Researcher: The target is a CMP/dCMP-type deaminase domain-containing protein from the Parcubacteria group, possibly just one domain. The site spans helices, strands and a short loop, and the binder is a nanobody.

Target sequence: MQIISYKKISIQDRQLLLATKKVSERSVTLKKHKVGCIIMCTDGSTYQGATTTRTRAIGSTCAERMALDQWYFKHPKKDPAICYLVGTFDRESWQDNFICTPCGVCLEMFLELLIQRKLKKLKFMCGNWKLSKVLIADLSELFPQFGKGGWPYAKNIGGR

Starting nanobody: QVQLQESGGGLVAAGGSLRLSCAASGNDFFYIAMGWYRQAPGKERELVASINFVGATKYADSVKGRFTISRDNAKNTVYLAMASLKPEDTAVYYCAAKVLDLTKSYYSPDGEFDYWGQGTQVTVSS

Computed backbone of the complex, before any changes:
């Protein structure tokens, strides 16, 4: 896992992160909370999602969930390879200083995907809101206990 | 704006070889696939070969084993090595490219290519 300057990643990854920020503008929220996600598969297909906030929190959808559920609905034969994420939150301390990463629900959903598809890795590229820095990580680094065999299924998902 | 420039066409005797090149000039595009089509006189344009950004290839049955497509992602250049050429291979060969379209909530790389070159003539004499 590493956090590096936005200017140091590839021009194509910068274009994808900028597009992900634009996708976040499609969020349905009551406040300034915006999250965008683009999942790119091994064949170059892409799936976009934006957060939907509902009056009852359990009915809300993360941007990652919207993108991944579209993948499940359309074409489960081509595997996700990279997940791009950019978001901002309706809390001043979290806006431009924090890198939006998947929540625990979304991390569990991606783990289920790896089990189902017998994938060894899934790359994440998460930009802060002003796109000055990027977190680059594999799913196992966002769930370090899973990567160290702390969860019972980690051995069966990606091997050790 | 994507522009595709073909080179390497010409006249060759049957059984001979040619190598076509095509360079894409648009820097702000992700080229998810590049390939070659051909159109012989009185016939419809047909896919000859394609290669995607991870190196997966597709060939027309009529050229399998004789033609090889390859790609230099750093230069956004695609090559077609043509061997054991037959008079039936005589056609105008067109370079084509498909770019990622991020204006859509779902994008599939399947379907028609987005950009086309001017074409280069390949003539195989009997």
């Amino acid at each position: 896992m590493q956090i590096i300057s936005y200017k140091k990643i590839s021009i194509q990854d910068r274009q994808l992160l900028l597009a992900t920020k634009k996708v976040s503008e499609r969020s349905v929220t009551l406040k300034k909370h915006k999250v965008g996600c683009i999942i790119m598969c091994t064949d170059g297909s892409t799936y976009q999602g934006a957060t939907t906030t509902r009056t009852r929190a359990i009915g809300s959808t993360c941007a990652e969930r919207m993108a991944l559920d579209q993948w499940y609905f359309k074409h489960p034969k081509k595997d996700p390879a990279i997940c791009y994420l950019v978001g901002t939150f309706d809390r001043e301390s979290w806006q431009d200083n924090f890198i939006c990463t998947p929540c625990g629900v979304c991390l569990e959903m991606f783990l289920e995907l790896l089990i189902q598809r017998k994938l060894k890795k899934l790359k994440f590229m998460c930009g802060n809101w002003k796109l000055s820095k990027v977190l680059i990580a594999d799913l196992s680094e966002l769930f370090p206990q899973f990567g160290k065999g702390g969860w019972p299924y980690a051995k069966n998902i990606g091997g050790r | 704006q994507v522009q595709l420039q073909e080179s390497g066409g010409g006249l060759v005797a049957a059984g001979g070889s040619l190598r076509l090149s095509c360079a894409a000039s648009g820097n702000d595009f992700f080229y998810i696939a590049m390939g070659w089509y051909r159109q012989a006189p009185g016939k419809e344009r047909e896919l000859v070969a394609s290669i995607n950004f991870v190196g997966a290839t597709k060939y027309a049955d009529s050229v399998k084993g004789r033609f090889t497509i390859s790609r230099d992602n750093a230069k956004n250049t695609v090559y077609l090595a043509m061997a054991s050429l037959k008079p039936e291979d005589t056609a105008v060969y067109y370079c084509a490219a498909k770019v990622l379209d991020l204006t859509k909530s779902y994008y599939s790389p399947d379907g028609e290519f987005d950009y086309w070159g001017q074409g280069t003539q390949v003539t195989v004499s009997s």

Modeller: Every structure and outcome here is computed, and none comes from an experiment. Numbering runs sequentially along each chain, not by an antibody scheme. Of the nanobody's binding loops, CDR1 meets the target helix carrying Gln12 and Gln15, CDR2 lies against Thr42 to Gly44, and CDR3 follows the strand carrying Thr46 to Gln48.

Researcher: Each round is compared with the parent, the best design so far. What happens with lysine in place of Tyr107 in CDR3?

Modeller: It scores far below the parent. Tyr107 forms a backbone-to-backbone hydrogen bond with target Thr46, whereas the variant has no reliable placement. Lysine has the same backbone atoms, so its side chain, perhaps its positive charge, is the likely problem.

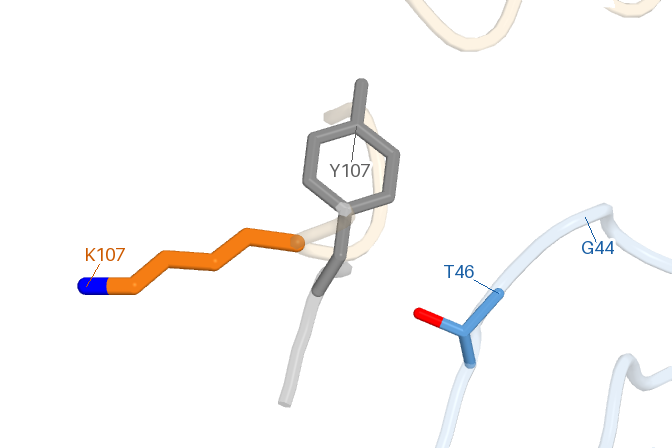
Lysine in place of Tyr107 near target Gly44 and Thr46, with the old side chain gray, the new one orange and target residues blue. Each close-up shows one of several predicted models, with close polar atoms joined by dashes; some don't hold up in repeat predictions, and the text doesn't count them.

Researcher: What about asparagine in place of Phe30 in CDR1, with aspartate in place of Val54 in CDR2?

Modeller: The modelled interface deteriorates. Asn30 keeps phenylalanine's contact with target Gln12 and adds hydrogen bonds to Gln12 and Gln15, as neighbouring CDR1 backbone does too. Position 54 only grazes target Thr42 either way, and binder Phe53 loses its contact there. The new bonds may not repay the loss of an aromatic ring, or aspartate may sit poorly near target Asp43.

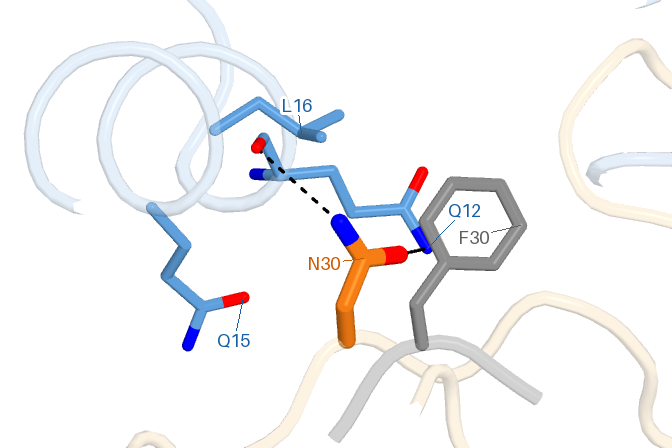
Asparagine in place of Phe30, with target Gln12, Gln15 and Leu16.

Researcher: And phenylalanine in place of Leu102 in CDR3?

Modeller: That is expected to be a much weaker binder. Leu102 rests against target Leu16 and Ala19 while its backbone bonds to Gln48. With phenylalanine, the nanobody cannot be placed with confidence. Both are hydrophobic, so this spot probably cares about shape too.

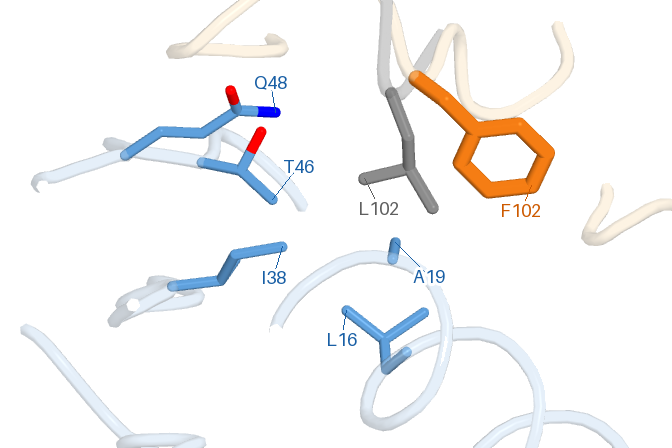
Phenylalanine in place of Leu102, overlaid on the parent's pose beside target Leu16, Ala19 and Gln48.

Researcher: How does CDR3 fare with leucine in place of Lys104 and asparagine in place of Ser105?

Modeller: The pair scores far below the parent. Both original residues hydrogen-bond to target Gln48 through their backbones, and the variant settles into no dependable arrangement. The new side chains may disturb the loop shape that presents those bonds, though neither can be singled out.

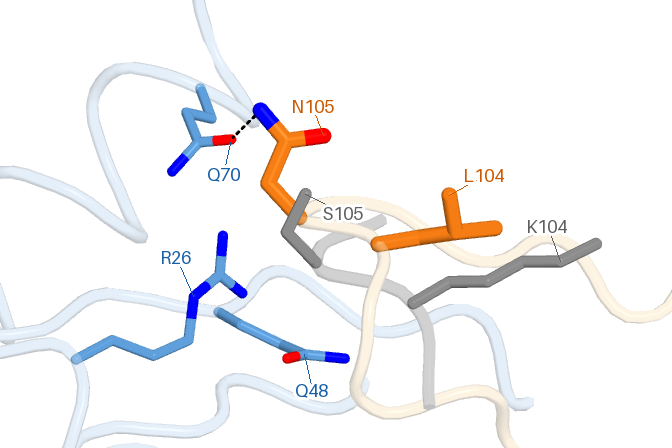
Leucine in place of Lys104 and asparagine in place of Ser105, with target Arg26, Gln48 and Gln70.

Researcher: What does glycine in place of Tyr106, next along the loop, do?

Modeller: The modelled interface deteriorates sharply. The tyrosine lies against target Tyr47 and Lys74, and without it the binding position becomes uncertain. Glycine removes that packing surface and loosens the backbone, and either could contribute.

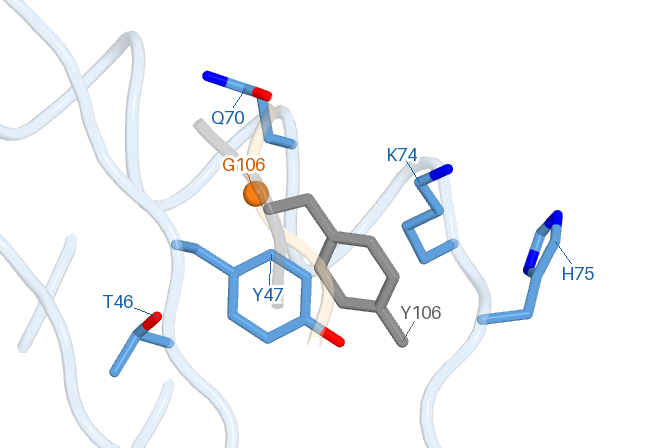
Glycine in place of Tyr106, with target Tyr47, Gln70 and Lys74.

Researcher: Suppose CDR3 has isoleucine in place of Leu100 and arginine in place of Leu102?

Modeller: A much weaker binder is expected. The leucines together cover target Leu16, Ala19 and Thr46, but the variant has no trustworthy pose. A charge on this largely nonpolar patch is plausibly costly, although isoleucine's different branching could also matter.

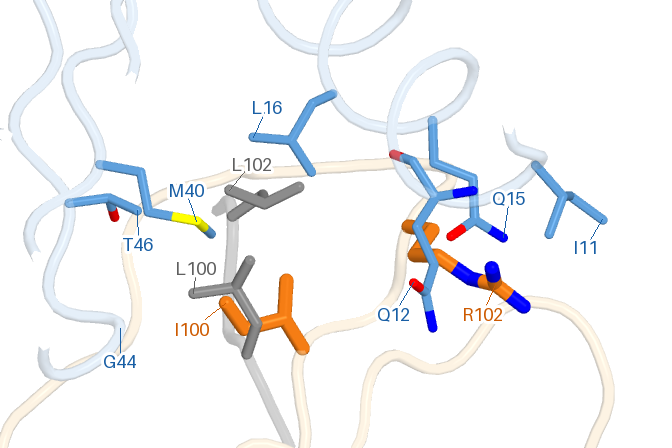
Isoleucine in place of Leu100 and arginine in place of Leu102, overlaid on the parent's pose near target Leu16, Met40 and Thr46.

Researcher: What about serine in place of Tyr107?

Modeller: It scores above the parent and is carried forward. The backbone bond to target Thr46 survives, and the nanobody shifts. Its framework residue Asn73 reaches target Gln12, its Leu102 reaches Lys22, and its Asp101 takes over from Leu102 in bonding to Gln48. Binder Phe53 leaves Thr42. A smaller, neutral side chain may allow this reseating without the charge that lysine brings.

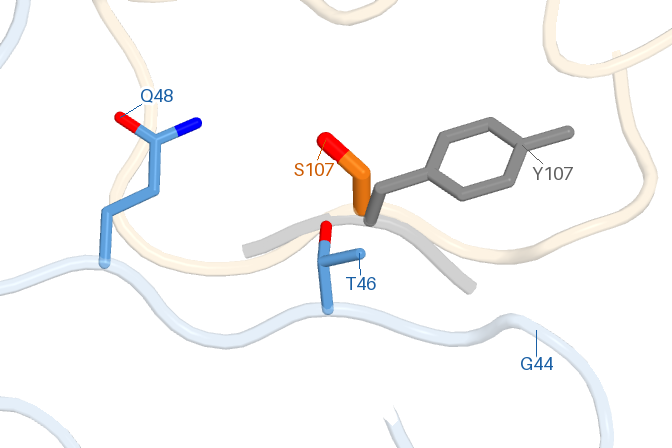
Serine in place of Tyr107, with target Gly44, Thr46 and Gln48.

Researcher: And arginine in place of Asn27 in CDR1?

Modeller: It scores about level with the parent and is not kept. Asn27 only brushes target Gln15, while Arg27 bonds to it through the backbone. The long charged side chain seems to find no partner of its own.

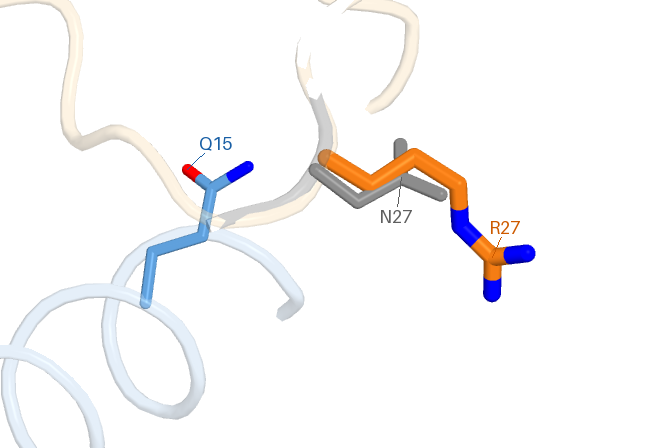
Arginine in place of Asn27, with target Gln15.

Researcher: How does arginine in place of Pro109 in CDR3 turn out?

Modeller: The modelled interface deteriorates severely. Proline sits against target Asp43, Gly44 and Ser45, and with arginine no convincing placement emerges. Although Asp43 might look like a salt-bridge partner, the compact ring and its restraint on the loop are probably worth more.

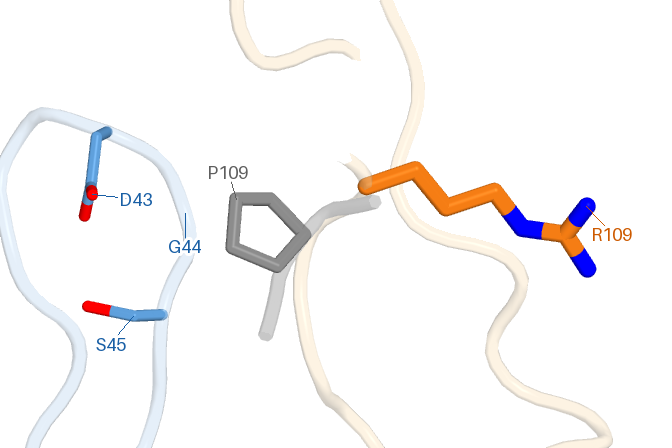
Arginine in place of Pro109, with target Asp43, Gly44 and Ser45.

Researcher: What comes of lysine in place of Val54 in CDR2, with glutamine in place of Ser107 in CDR3?

Modeller: This is expected to be a stronger binder, and it becomes the parent. Where Val54 leans on target Asp43, Lys54 hydrogen-bonds to the backbone of Thr42. Gln107 keeps the backbone bond to target Thr46. Binder Phe53 and framework Asn76 gain hydrogen bonds to Gln12 and Gln15 respectively, while binder Thr103 loses its bond to Arg26 and Tyr106 its contact with Ser45. Lysine may suit the acidic target loop, but the gain cannot be assigned to either mutation alone.

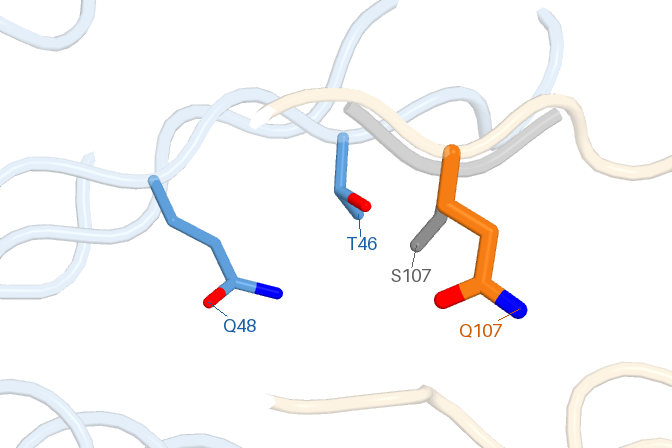
Glutamine in place of Ser107, with target Thr46 and Gln48.

Researcher: What does asparagine in place of Phe30 do by itself in this parent?

Modeller: It scores far below the parent. Phe30 now nestles among target Gln12, Gln15, Leu16 and Met40, of which asparagine retains only Gln15. Binder Phe53 picks up Leu16 but loses Gly44 and its bond to Gln12, and binder Asp28 leaves Leu18. As the earlier paired mutation suggests, a small polar group seems a poor substitute for this ring.

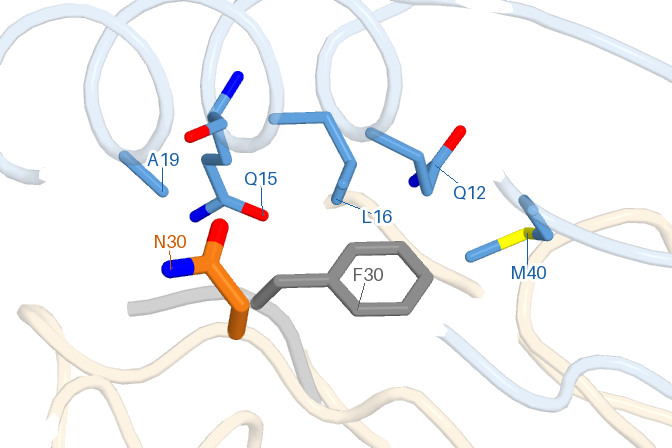
Asparagine in place of Phe30, with target Gln12, Gln15, Leu16 and Met40.

Researcher: And aspartate in place of Tyr106 in CDR3?

Modeller: It is expected to be a weaker binder. Aspartate still touches target Tyr47 and trades packing against Lys74 for a salt bridge with it. Charged groups pay to shed water, so the pairing may be worth less than the ring's broad contact. Glycine's result also fits a preference for the ring.

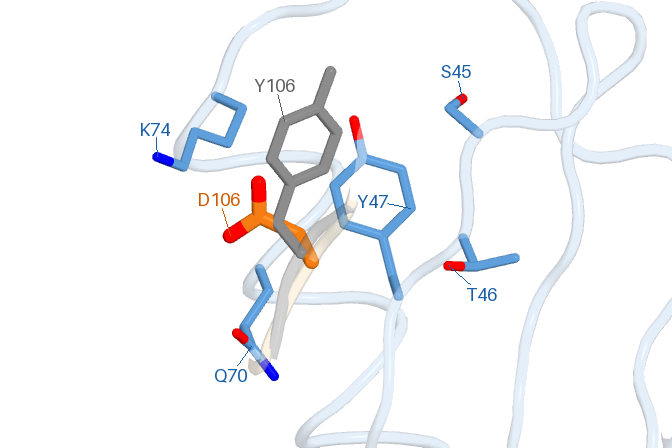
Aspartate in place of Tyr106, with target Tyr47, Gln70 and Lys74.

Researcher: How about threonine in place of Phe29 and tyrosine in place of Phe30, both in CDR1?

Modeller: The modelled interface is about as good as before, and the parent stays. Tyr30 covers the same target residues as phenylalanine. Thr29 merely skims target Gln15, to which Phe29's backbone bonds, and binder Phe53 trades packing on Gln12 for Asp43. Keeping a ring appears to matter more at position 30 than at 29.

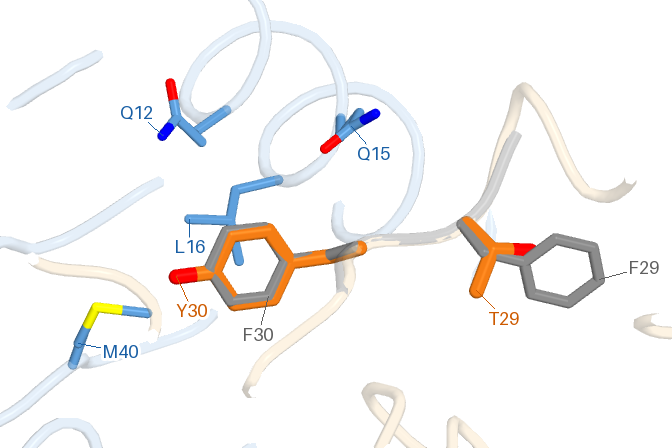
Threonine in place of Phe29 and tyrosine in place of Phe30, with target Gln12, Gln15, Leu16 and Met40.

Researcher: What happens with asparagine in place of Tyr31 in the same loop?

Modeller: The variant scores below the parent. Tyr31 has only a glancing contact with target Gln15, and Asn31 has no consistent one, so direct contacts explain little. Binder Asn76 loses its bond to Gln15, suggesting that the tyrosine supports the interface indirectly.

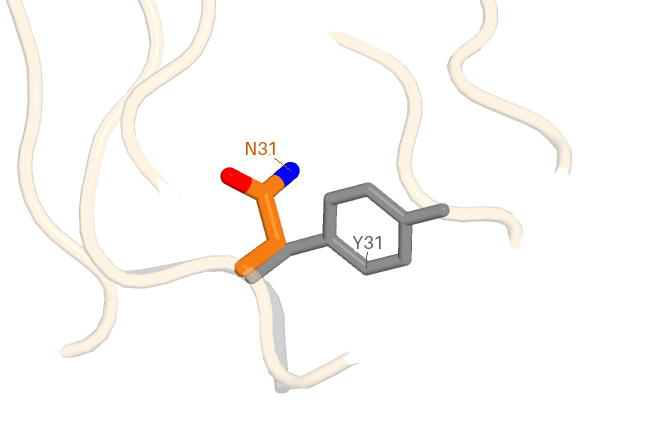
Asparagine in place of Tyr31, with no target residue near enough to draw.

Researcher: And isoleucine in place of Phe53 in CDR2, with tyrosine in place of Lys104 in CDR3?

Modeller: The modelled interface deteriorates greatly. Phe53 contacts target Gln12, Met40 and Gly44 and bonds to Gln12 through its backbone, whereas isoleucine keeps only the Gln12 packing. Binder Asp28, Lys54 and Asn76 also lose contacts. Tyr104 preserves the backbone bond to target Gln48, so the missing ring at 53 is the likelier cause, though it is not isolated.

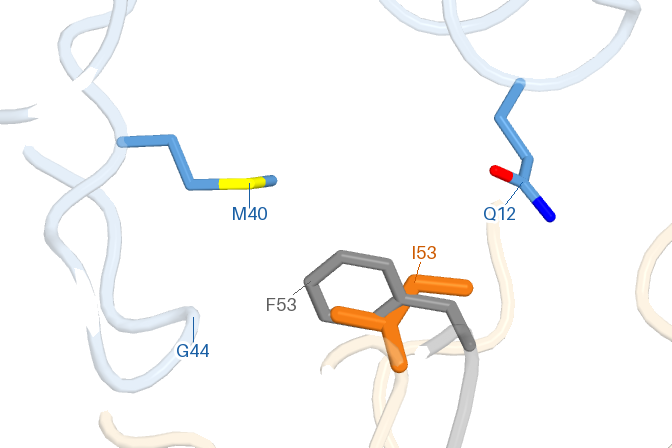
Isoleucine in place of Phe53, with target Gln12, Met40 and Gly44.

Researcher: Which design is best overall?

Modeller: The one with lysine in place of Val54 and glutamine in place of Tyr107. It scores far above the start, with moderate confidence in its predicted interface.

Final sequence: QVQLQESGGGLVAAGGSLRLSCAASGNDFFYIAMGWYRQAPGKERELVASINFKGATKYADSVKGRFTISRDNAKNTVYLAMASLKPEDTAVYYCAAKVLDLTKSYQSPDGEFDYWGQGTQVTVSS

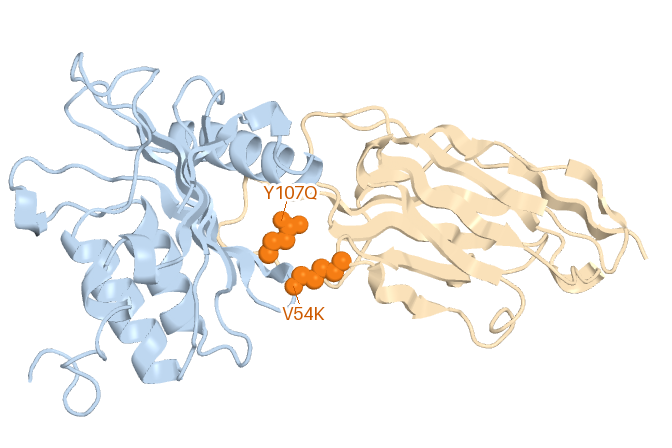
The final complex, with the target pale blue, the binder pale orange and the changed side chains, Lys54 and Gln107, as orange spheres.

Researcher: What does this target want from a binder?

Modeller: The predictions favor a CDR3 whose backbone pairs with target Thr46 and Gln48, through binder positions 107 and 105. Around that pairing they favor leucines at 100 and 102, tyrosine at 106 against target Tyr47 and Lys74, and proline at 109. Position 107 does well with neutral, polar serine, or with glutamine alongside Lys54, which reaches the target loop. Near target Gln12 and Met40, they favor an aromatic ring at binder position 30 and probably at 53, with Tyr31 retained as likely support.

They disfavor lysine at 107, arginine at 109, bulkier residues at 102, and small or polar substitutes for the rings at 30 and 106. In these models, an added hydrogen bond or salt bridge does not make up for losing those rings.